Shaping an antibody Fv against an iron-sulfur cluster assembly accessory protein

The starting design is a 235-residue antibody Fv with no reliably predicted position on its target, an iron-sulfur cluster assembly accessory protein from Vampirovibrio. All structures and binding effects here are computed predictions, so experiments might show something different.

Target sequence: MSETTTQTAPQDIVSVTEEAAKKVQEILSQSNDAGVRLGVIGGGCAGLQYDMKPEAAPTEGDIIQEAHGVKFFVHPMVVPYLKDTTLDFSNDMLDGGFKFINPNATSSCGCGSSFGV

Starting design: VH: EVQLVESGGGLIQPGGSLRLSCSASEFNSGGYAPTWVRQAPGKGLEWVSIILLKGVTFYADSVKGRFSISRDDSRNTLYLQMNSLRAEDTAVYYCARAPFRLTFDGFYADFDIWGQGTMVTVSS VL: QSALTQPPSASGSPGQSVTISCTGTRSDIGDDDLVSWYQQHPGKAPKLIISENDKLASGVPARFSGSKSGNRASLTVSGLQTEDEADYYCSSNADFSTEPVFGTGTKVTVL

Predicted complex (target, then binder):
Amino acid sequence: MSETTTQTAPQDIVSVTEEAAKKVQEILSQSNDAGVRLGVIGGGCAGLQYDMKPEAAPTEGDIIQEAHGVKFFVHPMVVPYLKDTTLDFSNDMLDGGFKFINPNATSSCGCGSSFGV
Amino acid sequence: EVQLVESGGGLIQPGGSLRLSCSASEFNSGGYAPTWVRQAPGKGLEWVSIILLKGVTFYADSVKGRFSISRDDSRNTLYLQMNSLRAEDTAVYYCARAPFRLTFDGFYADFDIWGQGTMVTVSS
Amino acid sequence: QSALTQPPSASGSPGQSVTISCTGTRSDIGDDDLVSWYQQHPGKAPKLIISENDKLASGVPARFSGSKSGNRASLTVSGLQTEDEADYYCSSNADFSTEPVFGTGTKVTVL
Repeated sequence: MSETTTQTAPQDIVSVTEEAAKKVQEILSQSNDAGVRLGVIGGGCAGLQYDMKPEAAPTEGDIIQEAHGVKFFVHPMVVPYLKDTTLDFSNDMLDGGFKFINPNATSSCGCGSSFGV
Repeated sequence: EVQLVESGGGLIQPGGSLRLSCSASEFNSGGYAPTWVRQAPGKGLEWVSIILLKGVTFYADSVKGRFSISRDDSRNTLYLQMNSLRAEDTAVYYCARAPFRLTFDGFYADFDIWGQGTMVTVSS
Repeated sequence: QSALTQPPSASGSPGQSVTISCTGTRSDIGDDDLVSWYQQHPGKAPKLIISENDKLASGVPARFSGSKSGNRASLTVSGLQTEDEADYYCSSNADFSTEPVFGTGTKVTVL
């Protein structure tokens, strides 16, 4: 369950788990960045890939979503790609790291971290 | 192999309308964005419009408000509706497929597969 | 938004190297912006040859290479061959822009 502490977006763009937010907070505390930019890459083997990058400040025109005390910067063009998507984090030794989970995803391939929309 | 074929070009008077079509053998696998790019005779390339997932569309300033991009995934077809045509719109119109990034670097796209083009001439 | 600047022409003999520049303002090609390159033979559609500054497109010979430094990108064709005679265009997106900008084009002649 996600929540925001700002009023910059009328509702959540992406669901962020508490585990993901904790890991992001850990990363941000090491770099003096204010939040994390979410991006999307199209044209991969399984369709879409998501990208995360710590940033010192939002860019003009960004939508800012706050979840569990962590700010996420989202360009308006990215918003449709995050619908019905959950950002999670796994400590699993074989499948660890950040995960973007979309229950409506219908395809995959053996190319790595891509998934279909 | 993906192939793109444009159609619908022709001669039209200023102020007229024309609809271009682009048929693809495989259009939507992989999350690519369909795109229109044009080239006036003897001139360079000019991006026209792109359509992203969920019908998100973008247009070059030179055509904004006059052109409308759309897609029909069931027919693997991309369309460009061109209204209020001007002499400056005279060009070969290519459809193309774009892998893209919307990330920390802003928006980036390149055009990895192109059709052969269809000629639009706007002349009285 | 203006086109990216390229020399109008370049030439070389078979086996030589030709380098084409692509220059924009900082708003056209910033430090983090990515540049692609296209080859177009007369009467044909453009073909992608370099993506993301320096990545060779599928099926493109290794004699093509790209680089970028600051607001300047370069395409180099080494070991020039007669089929490399074509027009070449760069392209980039500006920061926060949804409109790709193409270069003015360079005609490469093989002597």

HC and LC mark the binder's heavy and light chains, each numbered sequentially rather than by an antibody scheme. Every mutant is made from, and compared with, the baseline, meaning the best design so far.

1. What does HC Leu53→Phe do in CDR-H2, where the leucine has no dependable contacts to go by? Result: Predicted affinity falls, and the starting design remains the baseline. The mutant's placement is also uncertain, so contacts cannot explain the loss.

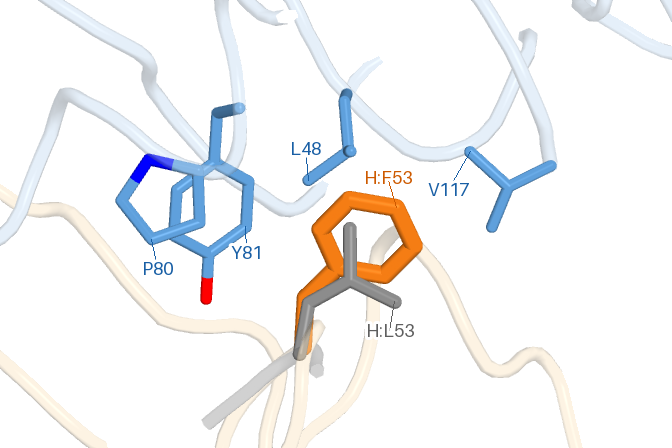
HC Leu53→Phe with target Leu48, Pro80 and Tyr81, showing the old side chain in gray, the new one in orange and target residues in blue. Here and below, any dashes link polar atoms that lie close in one sampled model; the text follows the consensus of the predictions, so the two can differ.

2. How does HC Tyr32→Ile fare, replacing a CDR-H1 ring whose partners are unknown? Result: The mutant is expected to be a weaker binder and is dropped. It has no settled pose to suggest why.

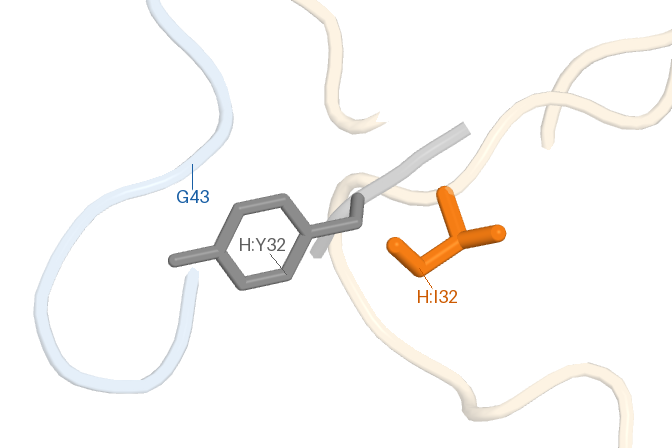
HC Tyr32→Ile with target Gly43.

3. What follows from HC Phe100→Tyr, which adds a hydroxyl to a CDR-H3 ring with no assignable contacts? Result: Predicted affinity falls, so phenylalanine stays. The binding geometry remains unresolved.

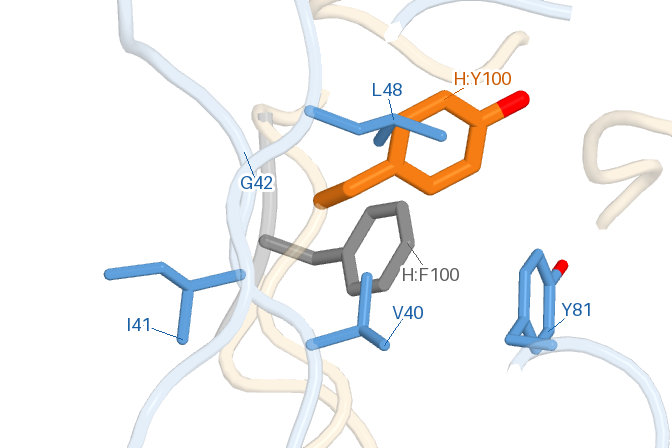
HC Phe100→Tyr with target Val40, Gly42 and Tyr81.

4. What happens when HC Leu102→Arg puts a positive charge at a CDR-H3 position whose contacts are likewise unclear? Result: A weaker binder is expected, and the baseline holds. Where the arginine sits cannot be said with confidence.

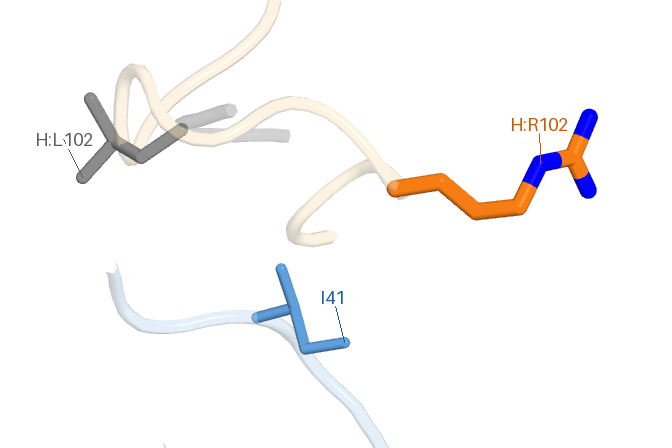
HC Leu102→Arg with target Ile41, the old binder laid onto the new pose.

5. How does HC Leu102→Asn, a neutral polar replacement for the same unplaced leucine, compare? Result: Predicted affinity falls, and leucine is retained. There is still no reliable pose, but the two losses together suggest that this position prefers a hydrophobic side chain.

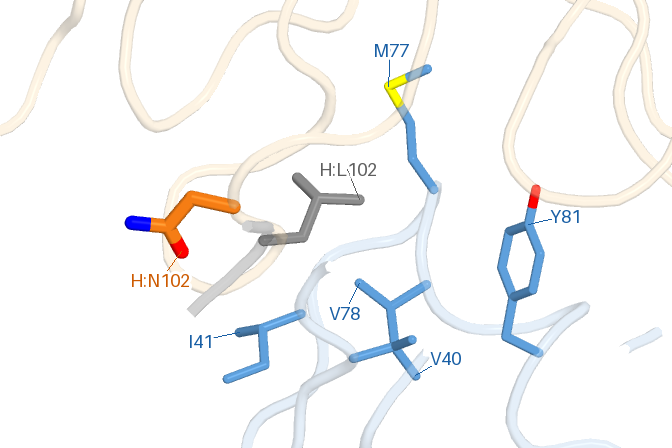
HC Leu102→Asn with target Val40, Met77, Val78 and Tyr81.

6. What does HC Leu52→Phe do in CDR-H2, where the leucine has no established partners? Result: Predicted affinity rises, and this mutant becomes the baseline. The complex now has a credible pose, with HC Phe52 resting against target Met77 and Tyr81. The broader ring probably covers these helical residues better, since both methionine and tyrosine pair well with aromatic side chains.

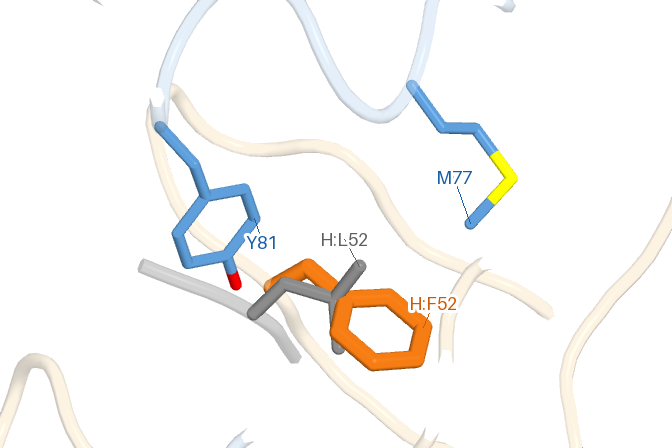
HC Leu52→Phe with target Met77 and Tyr81.

7. HC Tyr32 lies against Gly43 in a target loop, so what does HC Tyr32→Leu change? Result: The mutant is expected to be a weaker binder and is set aside. Its pose becomes uncertain. Glycine leaves the backbone exposed, and a flat ring may cover it better than branched leucine or isoleucine can.

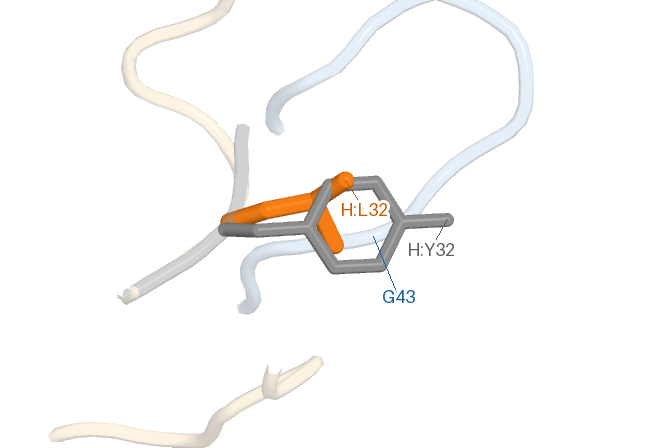
HC Tyr32→Leu with target Gly43.

8. What comes of HC Asp105→Asn, which neutralizes a CDR-H3 residue that makes no lasting contact with the target? Result: Predicted affinity is essentially unchanged, and the baseline keeps aspartate. The asparagine finds no consistent partner either, which may be why the charge matters little. Elsewhere, HC Tyr32 gains a hydrogen bond to the backbone of target Gly43, without evident benefit.

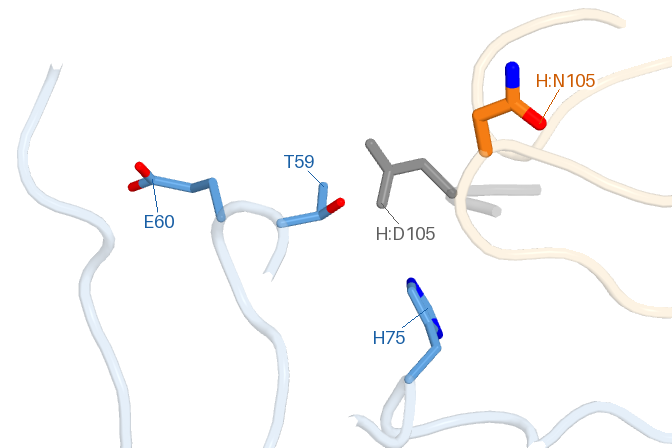
HC Asp105→Asn with target Thr59, Glu60 and His75.

9. How does HC Phe104→His fare, given that this CDR-H3 ring only grazes target Arg37, Lys53, Glu55 and His75? Result: A stronger binder is expected, and the mutation is carried forward. HC His104 settles against target Arg37. A smaller ring capable of hydrogen bonding plausibly suits this charged patch better than a purely hydrophobic one.

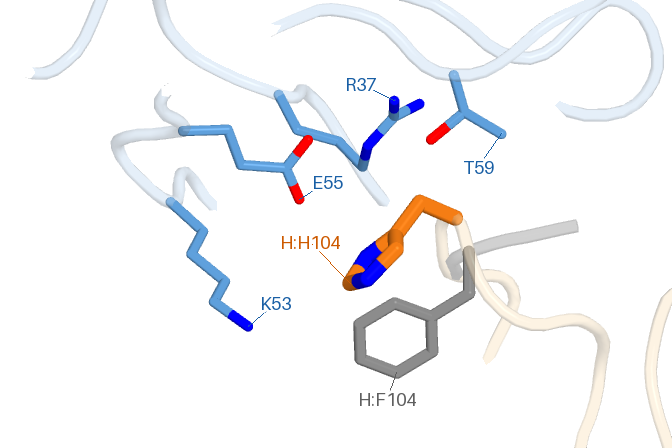
HC Phe104→His with target Arg37, Lys53 and Glu55.

10. What does HC Gly31→Gln do in CDR-H1, where the glycine shares a backbone-to-backbone hydrogen bond with target Gly43? Result: Predicted affinity falls sharply, so glycine stays. The mutant can no longer be placed reliably. A side chain may crowd this close approach, or the loop may need a backbone shape that glycine adopts most easily.

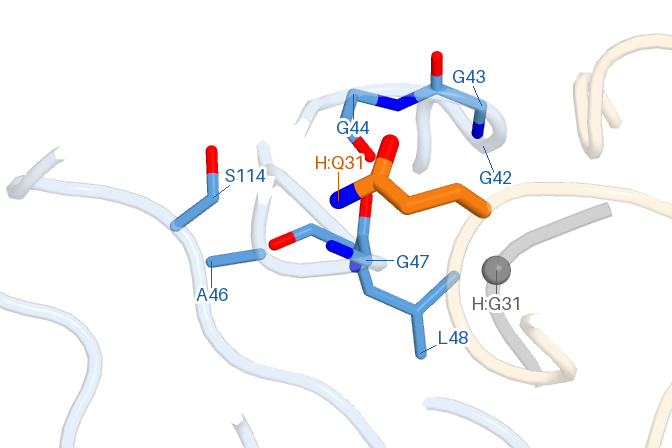
HC Gly31→Gln with target Gly42, Gly43 and Gly44, the mutant laid onto the earlier design's pose.

11. What happens when HC Tyr32→Arg exchanges the ring touching target Gly43 for a long, charged side chain? Result: This mutant is expected to be a much weaker binder and is discarded. No dependable pose remains. Flexible arginine is probably a poor substitute for a rigid ring, and this glycine stretch offers no opposite charge.

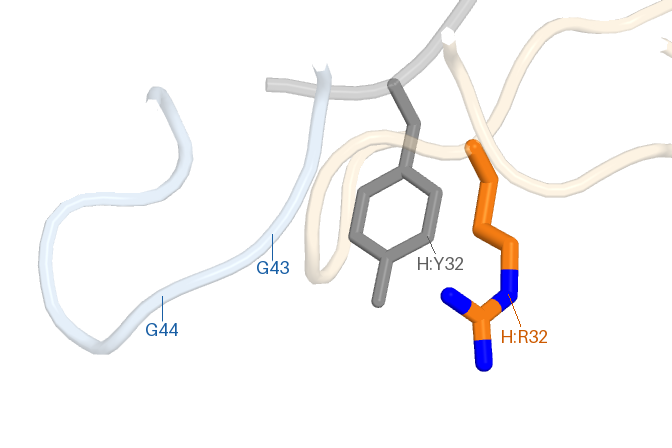
HC Tyr32→Arg with target Gly43 and Gly44.

12. How does HC Tyr32→Gln, with an uncharged amide, affect the same contact with target Gly43? Result: Predicted affinity falls steeply, and tyrosine is kept. The placement is again uncertain. Aliphatic, charged and neutral polar replacements have all lost ground, which points to a need for tyrosine's ring, perhaps along with its hydroxyl.

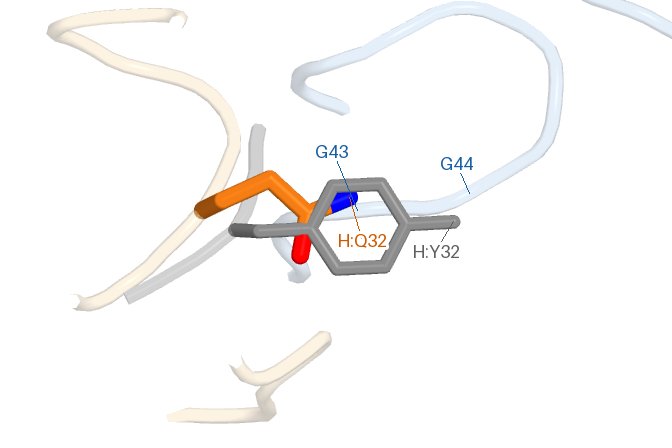
HC Tyr32→Gln with target Gly43 and Gly44.

13. What does HC Phe100→Tyr do in the present baseline, where the phenylalanine touches target Gly42 and Tyr81 and its backbone hydrogen bonds to that of Gly42? Result: Predicted affinity falls, leaving the baseline as it is. HC Tyr100 keeps both interactions with Gly42 but loses Tyr81. HC Phe52 also parts from target Tyr81, and LC Phe96 from target His75 and Met77. The hydroxyl may fit poorly here and unsettle the wider interface, consistent with mutant 3.

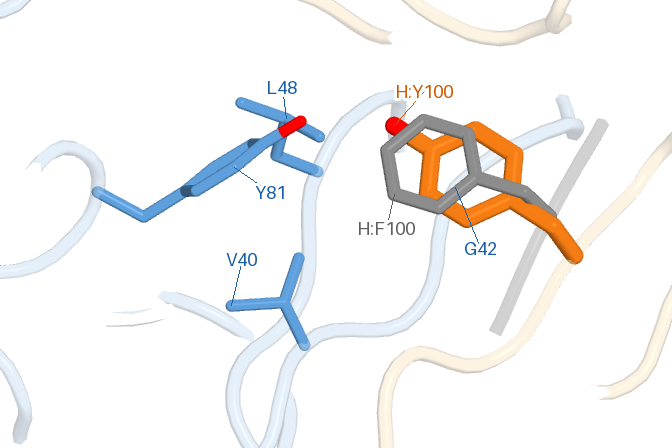
HC Phe100→Tyr with target Val40, Gly42, Leu48 and Tyr81.

14. What follows from LC Phe96→Tyr in CDR-L3, where the ring leans on target His75 and Met77? Result: The mutant is expected to be a stronger binder and becomes the baseline. LC Tyr96 holds no persistent target contact in this model, while the backbone of HC Thr103 gains a hydrogen bond to target Arg37. The benefit may be indirect, as the local contacts do not explain it.

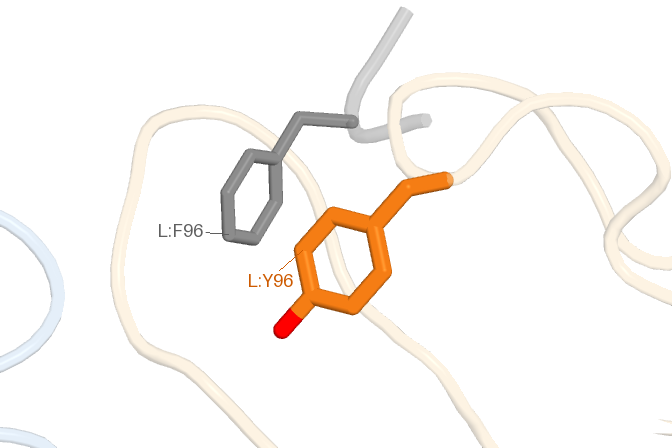
LC Phe96→Tyr, the old binder laid onto the new pose, with no target residue close enough to be drawn.

15. How does HC Lys54→Asp fare, reversing the charge of a CDR-H2 residue that rests on target Pro80? Result: Predicted affinity rises, and the mutation is kept. HC Asp54 still touches Pro80, but the binder shifts. HC Leu102 trades packing against target Val40 and Tyr81 for His75 and Val78, HC Thr103 meets target Asp51, and HC Val56 leaves target Met77. No salt bridge appears for the aspartate, so the gain may come from this repositioning.

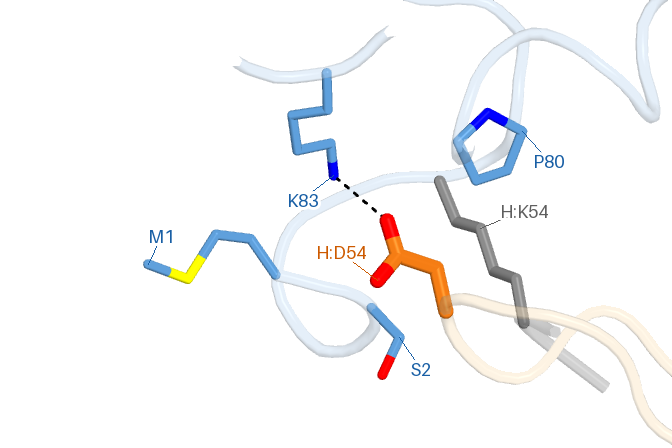
HC Lys54→Asp with target Pro80 and Lys83.

The best design overall carries HC Leu52→Phe/HC Lys54→Asp/HC Phe104→His/LC Phe96→Tyr. It is expected to be a much stronger binder than the starting design, although its interface is predicted with only moderate confidence.

Final design: VH: EVQLVESGGGLIQPGGSLRLSCSASEFNSGGYAPTWVRQAPGKGLEWVSIIFLDGVTFYADSVKGRFSISRDDSRNTLYLQMNSLRAEDTAVYYCARAPFRLTHDGFYADFDIWGQGTMVTVSS VL: QSALTQPPSASGSPGQSVTISCTGTRSDIGDDDLVSWYQQHPGKAPKLIISENDKLASGVPARFSGSKSGNRASLTVSGLQTEDEADYYCSSNADYSTEPVFGTGTKVTVL

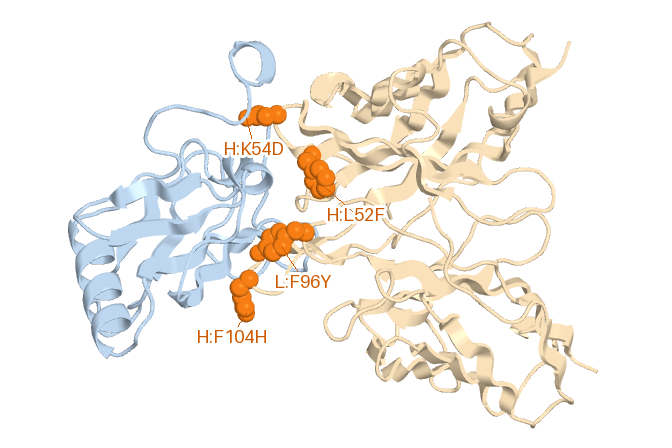
The whole final complex, with the target in pale blue, the binder in pale orange and side chains that differ from the start as orange spheres.

What does this target want from a binder? Along the target's strand and glycine-rich loop, from Val40 to Gly43, the predictions favor close backbone pairing. In the final model, the backbones of HC Leu102, Phe100 and Gly30 hydrogen bond to those of target Val40, Gly42 and Gly43, respectively. HC Tyr32 both covers Gly43 and hydrogen bonds to its backbone. Among the residues tried, the preferred ones are tiny HC Gly31, aromatic HC Tyr32 and hydrophobic HC Phe100 and Leu102.

On the target's helical patch, the predictions favor mostly aromatic and aliphatic cover. HC Phe52, Phe58, Leu102 and Phe107 gather around target Met77, while HC Leu53 lies against target Pro80 and Tyr81. More polar choices do well alongside this core: HC Asp54 by target Pro80, HC His104, which ends up hydrogen bonded to target Asp51 and touching Lys53, and LC Tyr96, which reaches target His75 in the final pose.

The predictions argue against glutamine at HC position 31, non-aromatic replacements for HC Tyr32, a hydroxyl on HC Phe100, polar replacements for HC Leu102 and phenylalanine at HC position 53, though the last two lessons come from designs with uncertain poses. The largest predicted losses arise where CDR-H1 meets target Gly43.